Mutating a nanobody against a Rhodobacterales toxin

The nanobody covered a mostly helical surface of a toxin from Rhodobacterales, where acidic side chains lay among hydrophobic ones. All structures and binding effects described here were predicted by computation, and none was measured.

Target sequence: MADPRWVIRPAARADLAAIWRYGLETWGEAQADAYADSLFALFDLLADFPEMARERSEFTPPVRIHPSGAHLVIYRLEQGCPDILRILHARQDLTAYLSE

Starting nanobody, numbered sequentially rather than by an antibody scheme: EVQLVESGGGLVQAGGSLRLSCAASGFTVSESLVGWYRQAPGKQRVVVASILSDGTTAYSNSVKGRFTISRDNAKNTVYLQMNSLKPEDTAVYYCAKRPSSWREWYKQPGPYWGQGTQVTVSS

Predicted structure:
């Protein structure tokens, strides 16, 4: 099967695009690419070790949170597969973004 | 051309140790996510250990405390030190490289595999 071992939701895709664009405008293309590369490497790592971040039940529904640079990768497991929900700056109020 | 060549496998008594090597060419191991995987007879290939470009390591629960992944950047080689080996560690061990960049991921997201090295742990 050639399917990716992780998936990214539209909101997280938009988060990634915004992070890359900010990096491009602030630090230039090389730094923006390097930061994005680190995020994709983390997605591959999470696919291999999906439970490495603890499930956080203080959110509804529960999520898993793993840091990457200045950001937090927010995901759930769907049938053992990481489903990337958001990529939020570590200083953001997660309750405002994850309360449903 | 990306190539990975595993070596160091063999027959060892339970409780013993082996060190596996993964010699890489066509890419720089310190710039990629490189991992060790294993496949026991009749079973699926599963992750054993991984090392990220920044040196972060991760291990499956079955090998934590017994196995150590490391790398030698000058030799462009990744190692798996396997201690306290058990019969259930018997498998073909593979090293693999994941994409180094987000653009590479979109082009070819699957890993590049070596040919594998057999590890057999007798009781």
């Amino acid at each position: 099967m050639a399917d990716p071992r992780w998936v990214i939701r539209p909101a997280a895709r938009a988060d990634l695009a915004a992070i890359w664009r900010y990096g491009l405008e602030t630090w230039g293309e090389a730094q923006a690419d390097a930061y994005a590369d680190s995020l994709f490497a983390l997605f591959d790592l999470l696919a291999d070790f999906p439970e490495m971040a603890r499930e956080r039940s203080e959110f509804t529904p529960p999520v898993r949170i793993h840091p990457s640079g200045a950001h937090l990768v927010i995901y759930r497991l769907e049938q053992g597969c990481p489903d990337i929900l958001r990529i939020l700056h570590a200083r953001q109020d997660l309750t405002a973004y994850l309360s449903e | 051309e990306v190539q990975l060549v595993e070596s160091g496998g063999g027959l060892v008594q339970a409780g013993g140790s082996l060190r596996l090597s993964c010699a890489a060419s066509g890419f720089t191991v310190s710039e990629s996510l490189v991992g060790w995987y294993r496949q026991a007879p009749g079973k699926q290939r599963v992750v054993v250990a991984s090392i990220l470009s920044d040196g972060t390591t991760a291990y499956s629960n079955s090998v934590k405390g017994r196995f150590t992944i490391s790398r030698d950047n000058a030799k462009n080689t990744v190692y798996l030190q396997m201690n306290s080996l058990k019969p259930e560690d018997t498998a073909v061990y593979y090293c693999a490289k994941r994409p180094s960049s987000w653009r590479e991921w979109y082009k070819q997201p699957g890993p590049y595999w070596g040919q594998g090295t057999q590890v057999t742990v007798s009781s």

Round 1 tried Leu52Ile+Tyr59Met+Arg98Glu. The binder's Leu52, in CDR2, rested against target Ala41 and Leu45, while Tyr59 grazed target Phe49. Arg98, in CDR3, formed a salt bridge with target Asp48, near Asp44 and Arg5. The variant was predicted to leave the binder far less able to bind and was dropped. No reliable pose emerged. Glutamate may have been repelled by the aspartates, though its effect was not isolated.

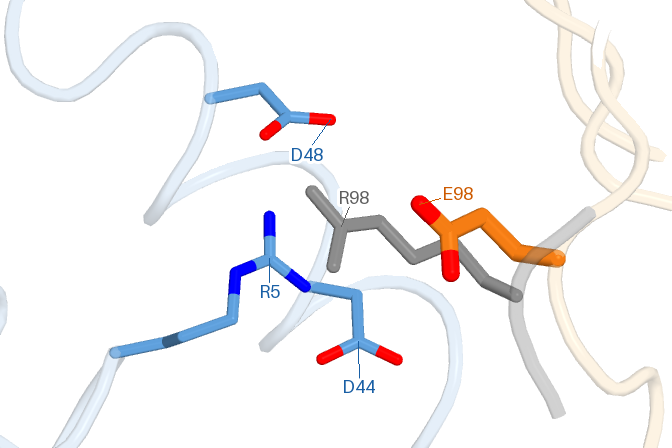
Arg98Glu near target Arg5, Asp44 and Asp48, with the old side chain gray, the new one orange and target residues blue. Dashes in these pictures mark polar contacts in a single prediction; only those that persist from model to model count as bonds in the text.

Round 2 tried Leu33His+Ser100Gln+Ser101Asn. Leu33, in CDR1, lay against target Asp44 and Leu45, and both CDR3 serines brushed target Asp37. By prediction, the set strongly disfavored complex formation, so the starting design stayed. The variant could not be placed with confidence. Polar histidine perhaps suited the target's leucine poorly, but either serine mutation could also have mattered.

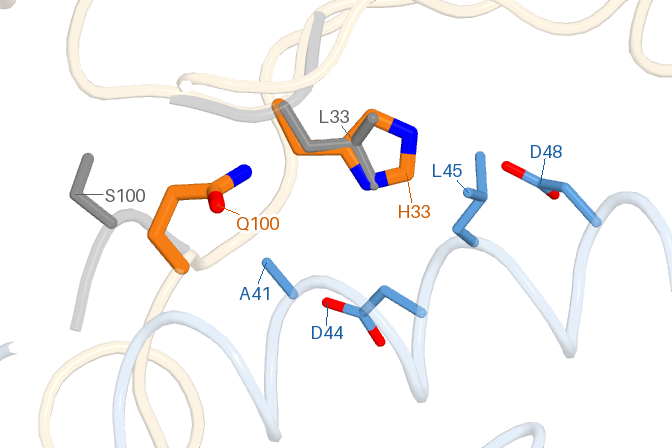
Leu33His and Ser100Gln laid onto the earlier design's pose, with target Ala41, Asp44, Leu45 and Asp48.

Round 3 tried Ala58Met in CDR2, where alanine touched target Phe49. Under this variant, interaction was expected to be strongly favored, and it became the running best. Methionine reached target Leu45 and Met52 as well, probably filling out a hydrophobic patch with its flexible chain. Elsewhere, binder Arg98 gained a salt bridge to target Asp44 and Trp102 settled against target Trp20 and Asp33, while Leu52 left target Ala41.

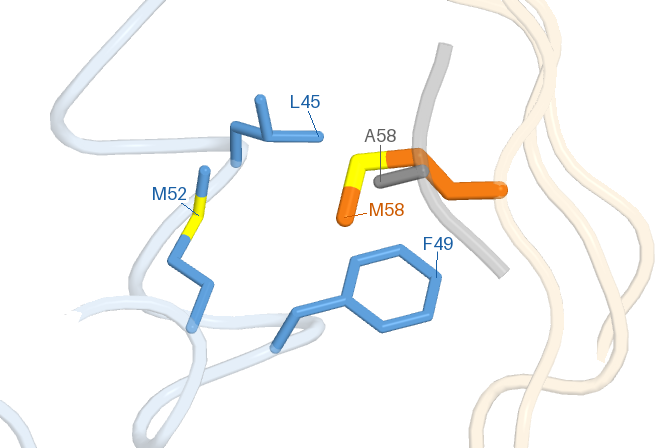
Ala58Met with target Leu45, Phe49 and Met52.

Round 4 tried Arg98Trp. The arginine now paired with target Asp44 and Asp48 and hydrogen-bonded to the backbone of target Pro4. With this mutation, the binder was modelled to bind far less avidly, and it was set aside. Tryptophan lay against target Arg5 and Asp44, which in this setting apparently did not repay the lost polar bonds.

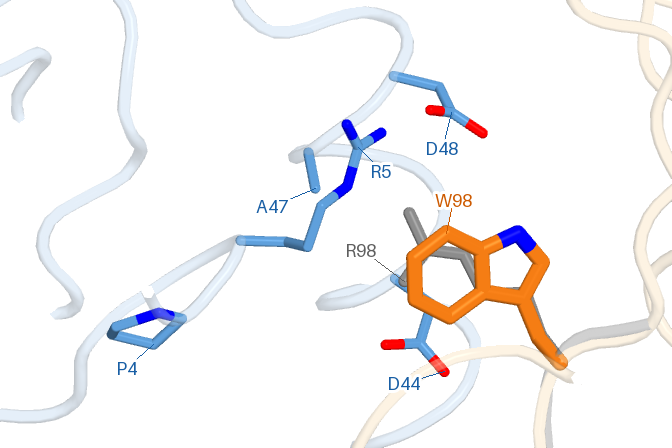
Arg98Trp with target Pro4, Arg5, Asp44 and Asp48.

Round 5 tried Ser101Asp, at a serine that skimmed target Asp37. Predicted affinity was greatly reduced, and serine stayed. The new carboxylate sat close to that of Asp37, suggesting charge repulsion.

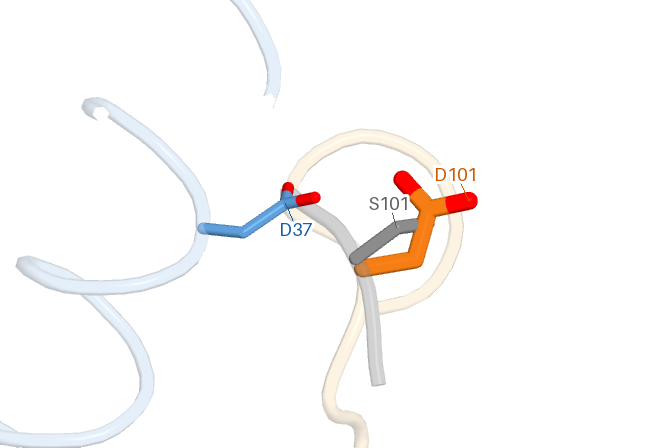
Ser101Asp beside target Asp37.

Round 6 tried Arg103Trp in CDR3, where arginine formed salt bridges with target Glu29 and Asp33. The variant was computed to be much less able to bind and was discarded. It had no dependable pose, plausibly because a neutral ring could not pair with those acids.

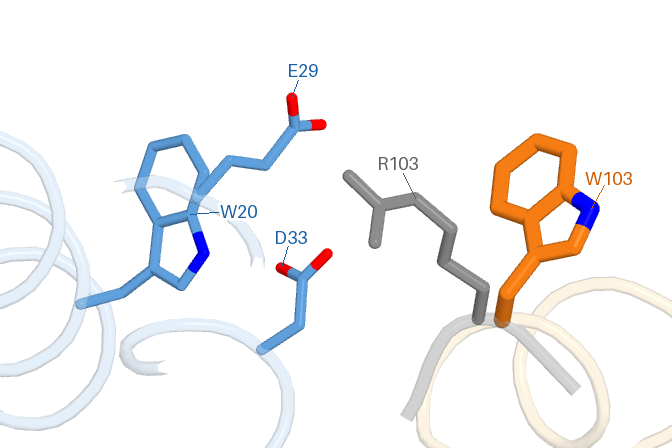
Arg103Trp with target Trp20, Glu29 and Asp33.

Round 7 tried Met58Leu+Ser100Asn+Pro109Asn. Met58 covered target Leu45, Phe49 and Met52, while CDR3's Ser100 and Pro109 grazed target Asp37 and Asp44, respectively. The combination was predicted to disfavor complex formation heavily and was not kept. Leucine missed target Met52, and binder Leu33 lost its hold on target Asp44 and Leu45, although Pro111 gained target Arg5. Thinner hydrophobic packing may have been the cost, with no single mutation clearly responsible.

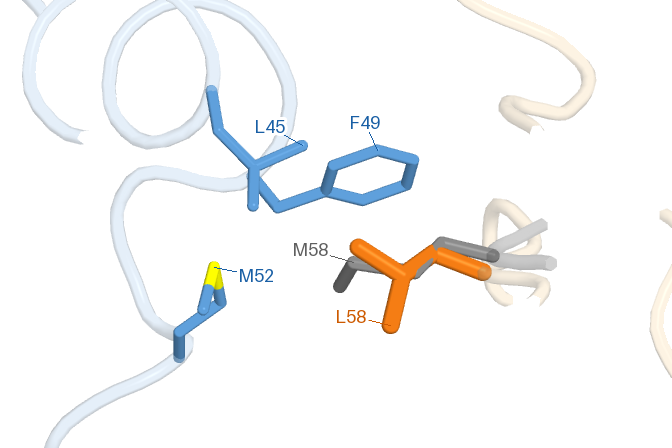
Met58Leu with target Leu45, Phe49 and Met52.

Round 8 tried Arg98Asn+Ser101Asn+Tyr106Asn, all in CDR3. Arg98 bridged target Asp44 and Asp48, Ser101 brushed target Asp37, and Tyr106 lightly met target Phe40. Interaction was expected to be strongly disfavored, and the running best stood. Asn98 hydrogen-bonded to target Arg5, but the salt bridges were gone, and binder Trp102 lost packing against target Trp20, Asp33 and Ala36. Both losses probably contributed.

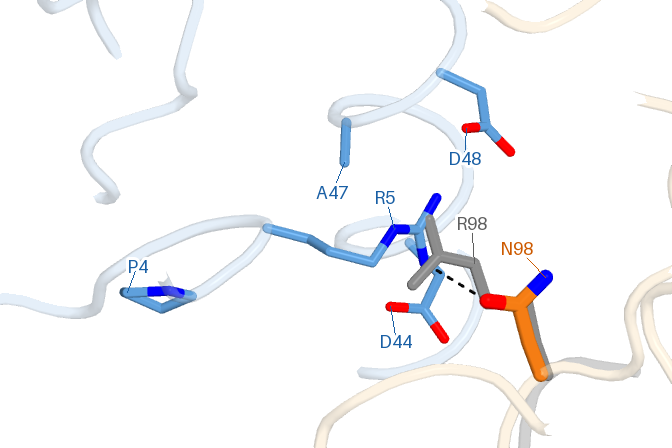
Arg98Asn with target Pro4, Arg5, Asp44 and Asp48.

Round 9 tried Pro99Leu+Trp102Asn+Trp105Ile in CDR3. Pro99 skimmed target Asp44. Trp102 lay across target Trp20, Ala36 and Phe40, with hydrogen bonds to Asp33 and Asp37, and Trp105 covered target Phe40 and Ala41 and bonded to Asp44. The binder was predicted to bind much less avidly, and the set was dropped. No trustworthy pose was found. Removing both large rings presumably stripped much of the cover from target Phe40.

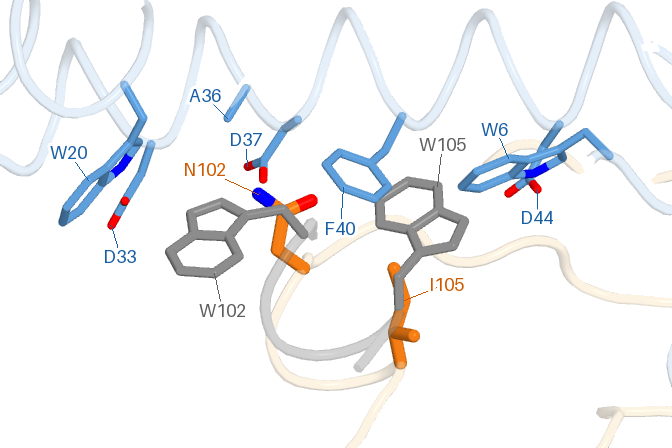
Trp105Ile and Trp102Asn laid onto the earlier design's pose, with target Trp6, Trp20, Asp33, Phe40 and Asp44.

Round 10 tried Met58Tyr+Pro99Asn+Trp102Ser. Met58 sat on the patch around target Phe49, Pro99 just reached target Asp44, and Trp102 spanned target Trp20 and Phe40. Computed affinity fell sharply, and nothing was carried forward. The pose was uncertain. Serine was probably too small to replace tryptophan, though the other mutations may have added to the loss.

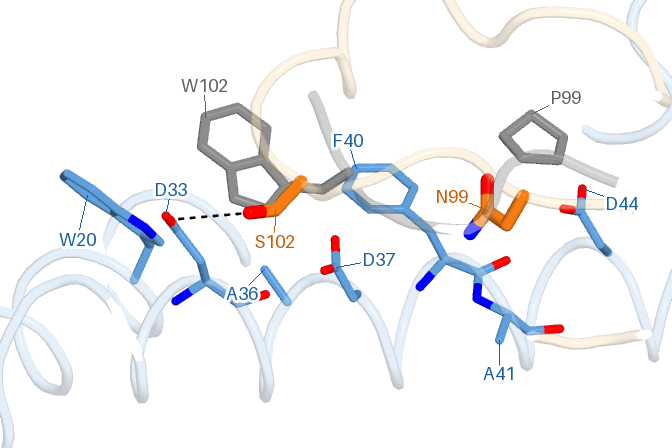
Trp102Ser and Pro99Asn with target Trp20, Asp33, Asp37, Phe40 and Asp44.

Round 11 tried Arg103Asn, at the arginine paired with target Glu29 and Asp33. The variant was predicted to leave the binder far less able to bind, so arginine stayed. Again no reliable pose emerged. With a small polar residue faring like the large aromatic one, the long, positively charged side chain seemed to be what mattered.

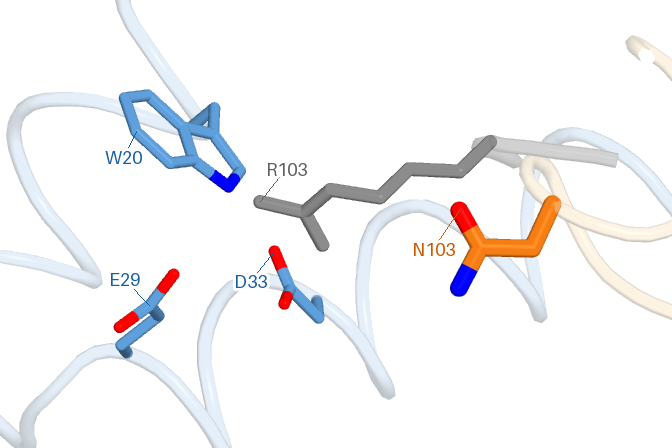
Arg103Asn with target Trp20, Glu29 and Asp33.

Round 12 tried Ser101Asn alone, at the light contact with target Asp37. In the prediction it left complex formation essentially unaffected, and it was not adopted. Asparagine also only grazed Asp37, suggesting room for another neutral polar group. Binder Arg45 and Trp113 picked up polar contacts with target Asp3, while Trp102 lost target Trp20.

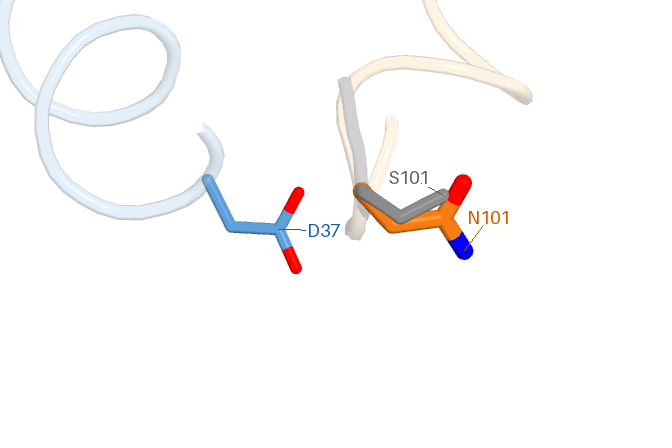
Ser101Asn beside target Asp37.

Round 13 tried Ser100Ala, at the other serine brushing target Asp37. Under this variant, interaction was computed to be strongly disfavored, and serine was retained. The complex could not be modelled confidently, and the serine's faint contact did not explain so large an effect. Its hydroxyl may have helped shape CDR3.

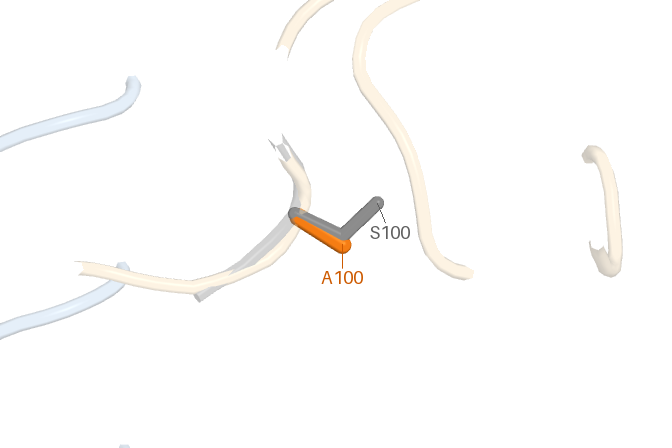
Ser100Ala, with no target residue close enough to be drawn.

Round 14 tried Ser101Lys, again at the edge of target Asp37. The binder was expected to bind about as before, and the running best stood. Lysine formed a salt bridge with Asp37, and binder Trp102 also leaned on that residue. The cost of desolvating and ordering lysine may have cancelled the gain.

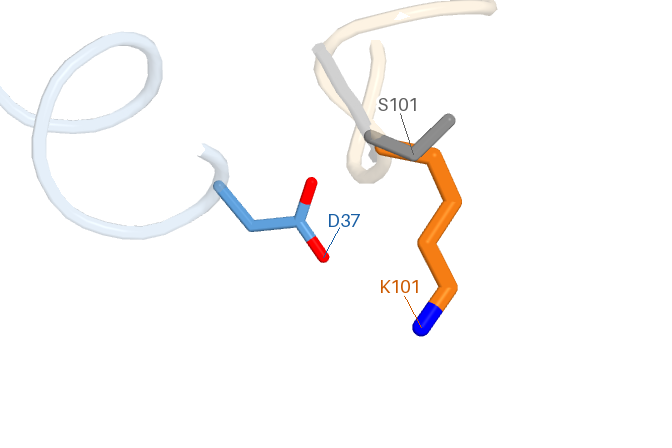
Ser101Lys beside target Asp37.

Round 15 tried Arg98Asn+Pro99Lys+Trp105Tyr. All three old residues met target Asp44, Pro99 only faintly, while Arg98 also paired with target Asp48 and Trp105 covered target Phe40 and Ala41. Predicted affinity was reduced, and the set was dropped. Tyrosine kept the Phe40 contact and the Asp44 hydrogen bond and reached target Trp6, whereas Lys99 found no steady partner. The salt bridges lost at position 98 were one plausible cause.

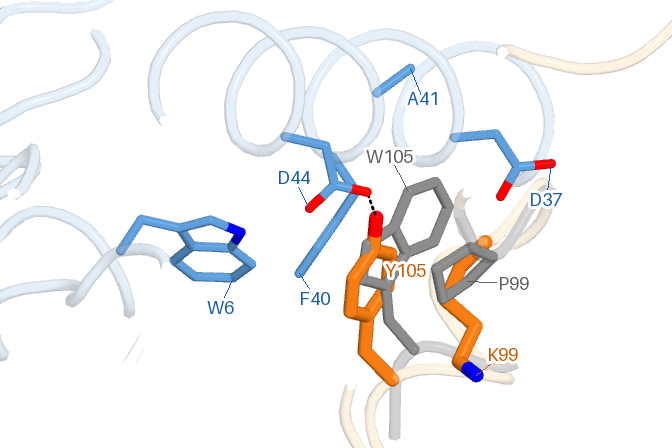
Trp105Tyr and Pro99Lys with target Trp6, Asp37, Phe40, Ala41 and Asp44.

Round 16 tried Met58Ala+Arg98Trp+Glu104Tyr. Met58 lay on target Leu45, Phe49 and Met52, Arg98 bridged target Asp44 and Asp48, and CDR3's Glu104 had no stable target contact. The variant was predicted to leave the binder far better able to bind, and it became the running best. The pose shifted. Ala58 touched target Phe49 and Met52, Trp98 lay against target Arg5 and Asp44, and binder Leu33, Leu52 and Ser100 gained target Ala41, while Ser50 left target Phe49. Tyr104 made no lasting contact. Since Arg98Trp alone had hurt and methionine had earlier beaten alanine, the effects evidently depended on context. Removing a negative charge near an acidic target, or the new seating, may have helped, but no one mutation could be credited.

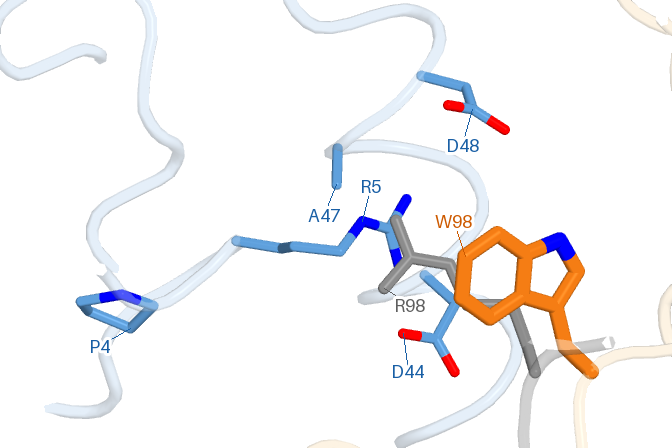
Arg98Trp with target Pro4, Arg5, Asp44 and Asp48.

Round 17 tried Leu33Asp, where the CDR1 leucine now touched target Ala41, Asp44 and Leu45. The mutation was computed to disfavor complex formation strongly and was discarded. No dependable pose resulted. Aspartate probably both removed hydrophobic contact and put a like charge beside target Asp44.

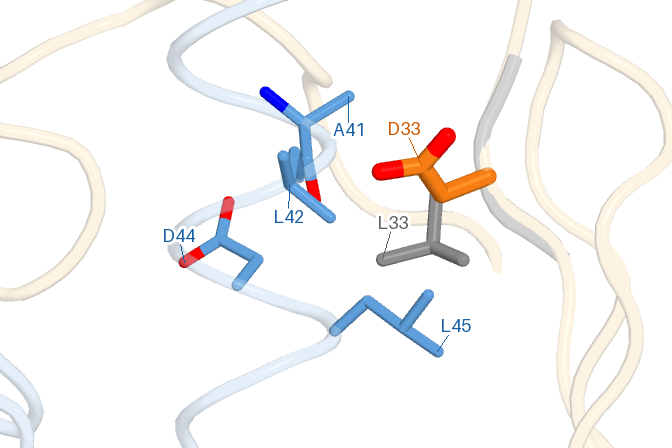
Leu33Asp laid onto the earlier design's pose, with target Ala41, Leu42, Asp44 and Leu45.

The best design overall came from round 16. With position 58 back to alanine, it differed from the start only by Arg98Trp+Glu104Tyr, and it was predicted to bind far better, through a confidently modelled interface.

Final sequence: EVQLVESGGGLVQAGGSLRLSCAASGFTVSESLVGWYRQAPGKQRVVVASILSDGTTAYSNSVKGRFTISRDNAKNTVYLQMNSLKPEDTAVYYCAKWPSSWRYWYKQPGPYWGQGTQVTVSS

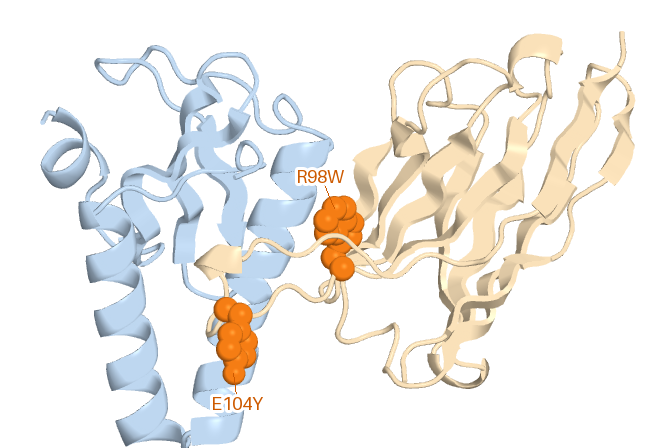
The whole final complex, with the target pale blue, the binder pale orange and side chains that differ from the start as orange spheres.

The predictions favored a binder that met this target's hydrophobic patches with nonpolar side chains and its acids with positive or hydrogen-bonding groups. In CDR3, that meant Arg103 against target Glu29 and Asp33, serine at 100, and large aromatics at 102 and 105 around target Phe40, although those two were changed only alongside others. Binder Leu33 and Leu52 covered target Ala41 and Leu45, while framework Tyr37 and Val47, never mutated, met target Asp48 and Phe49 between them. Positions 58 and 98 were best judged in combination: Met58 did well with Arg98, and Ala58 with Trp98 and Tyr104 did better still. Position 101 accepted asparagine or lysine without gain. The predictions argued against aspartate at binder positions 33 and 101, against replacing Arg103 or Ser100, and against combinations that shrank Trp102.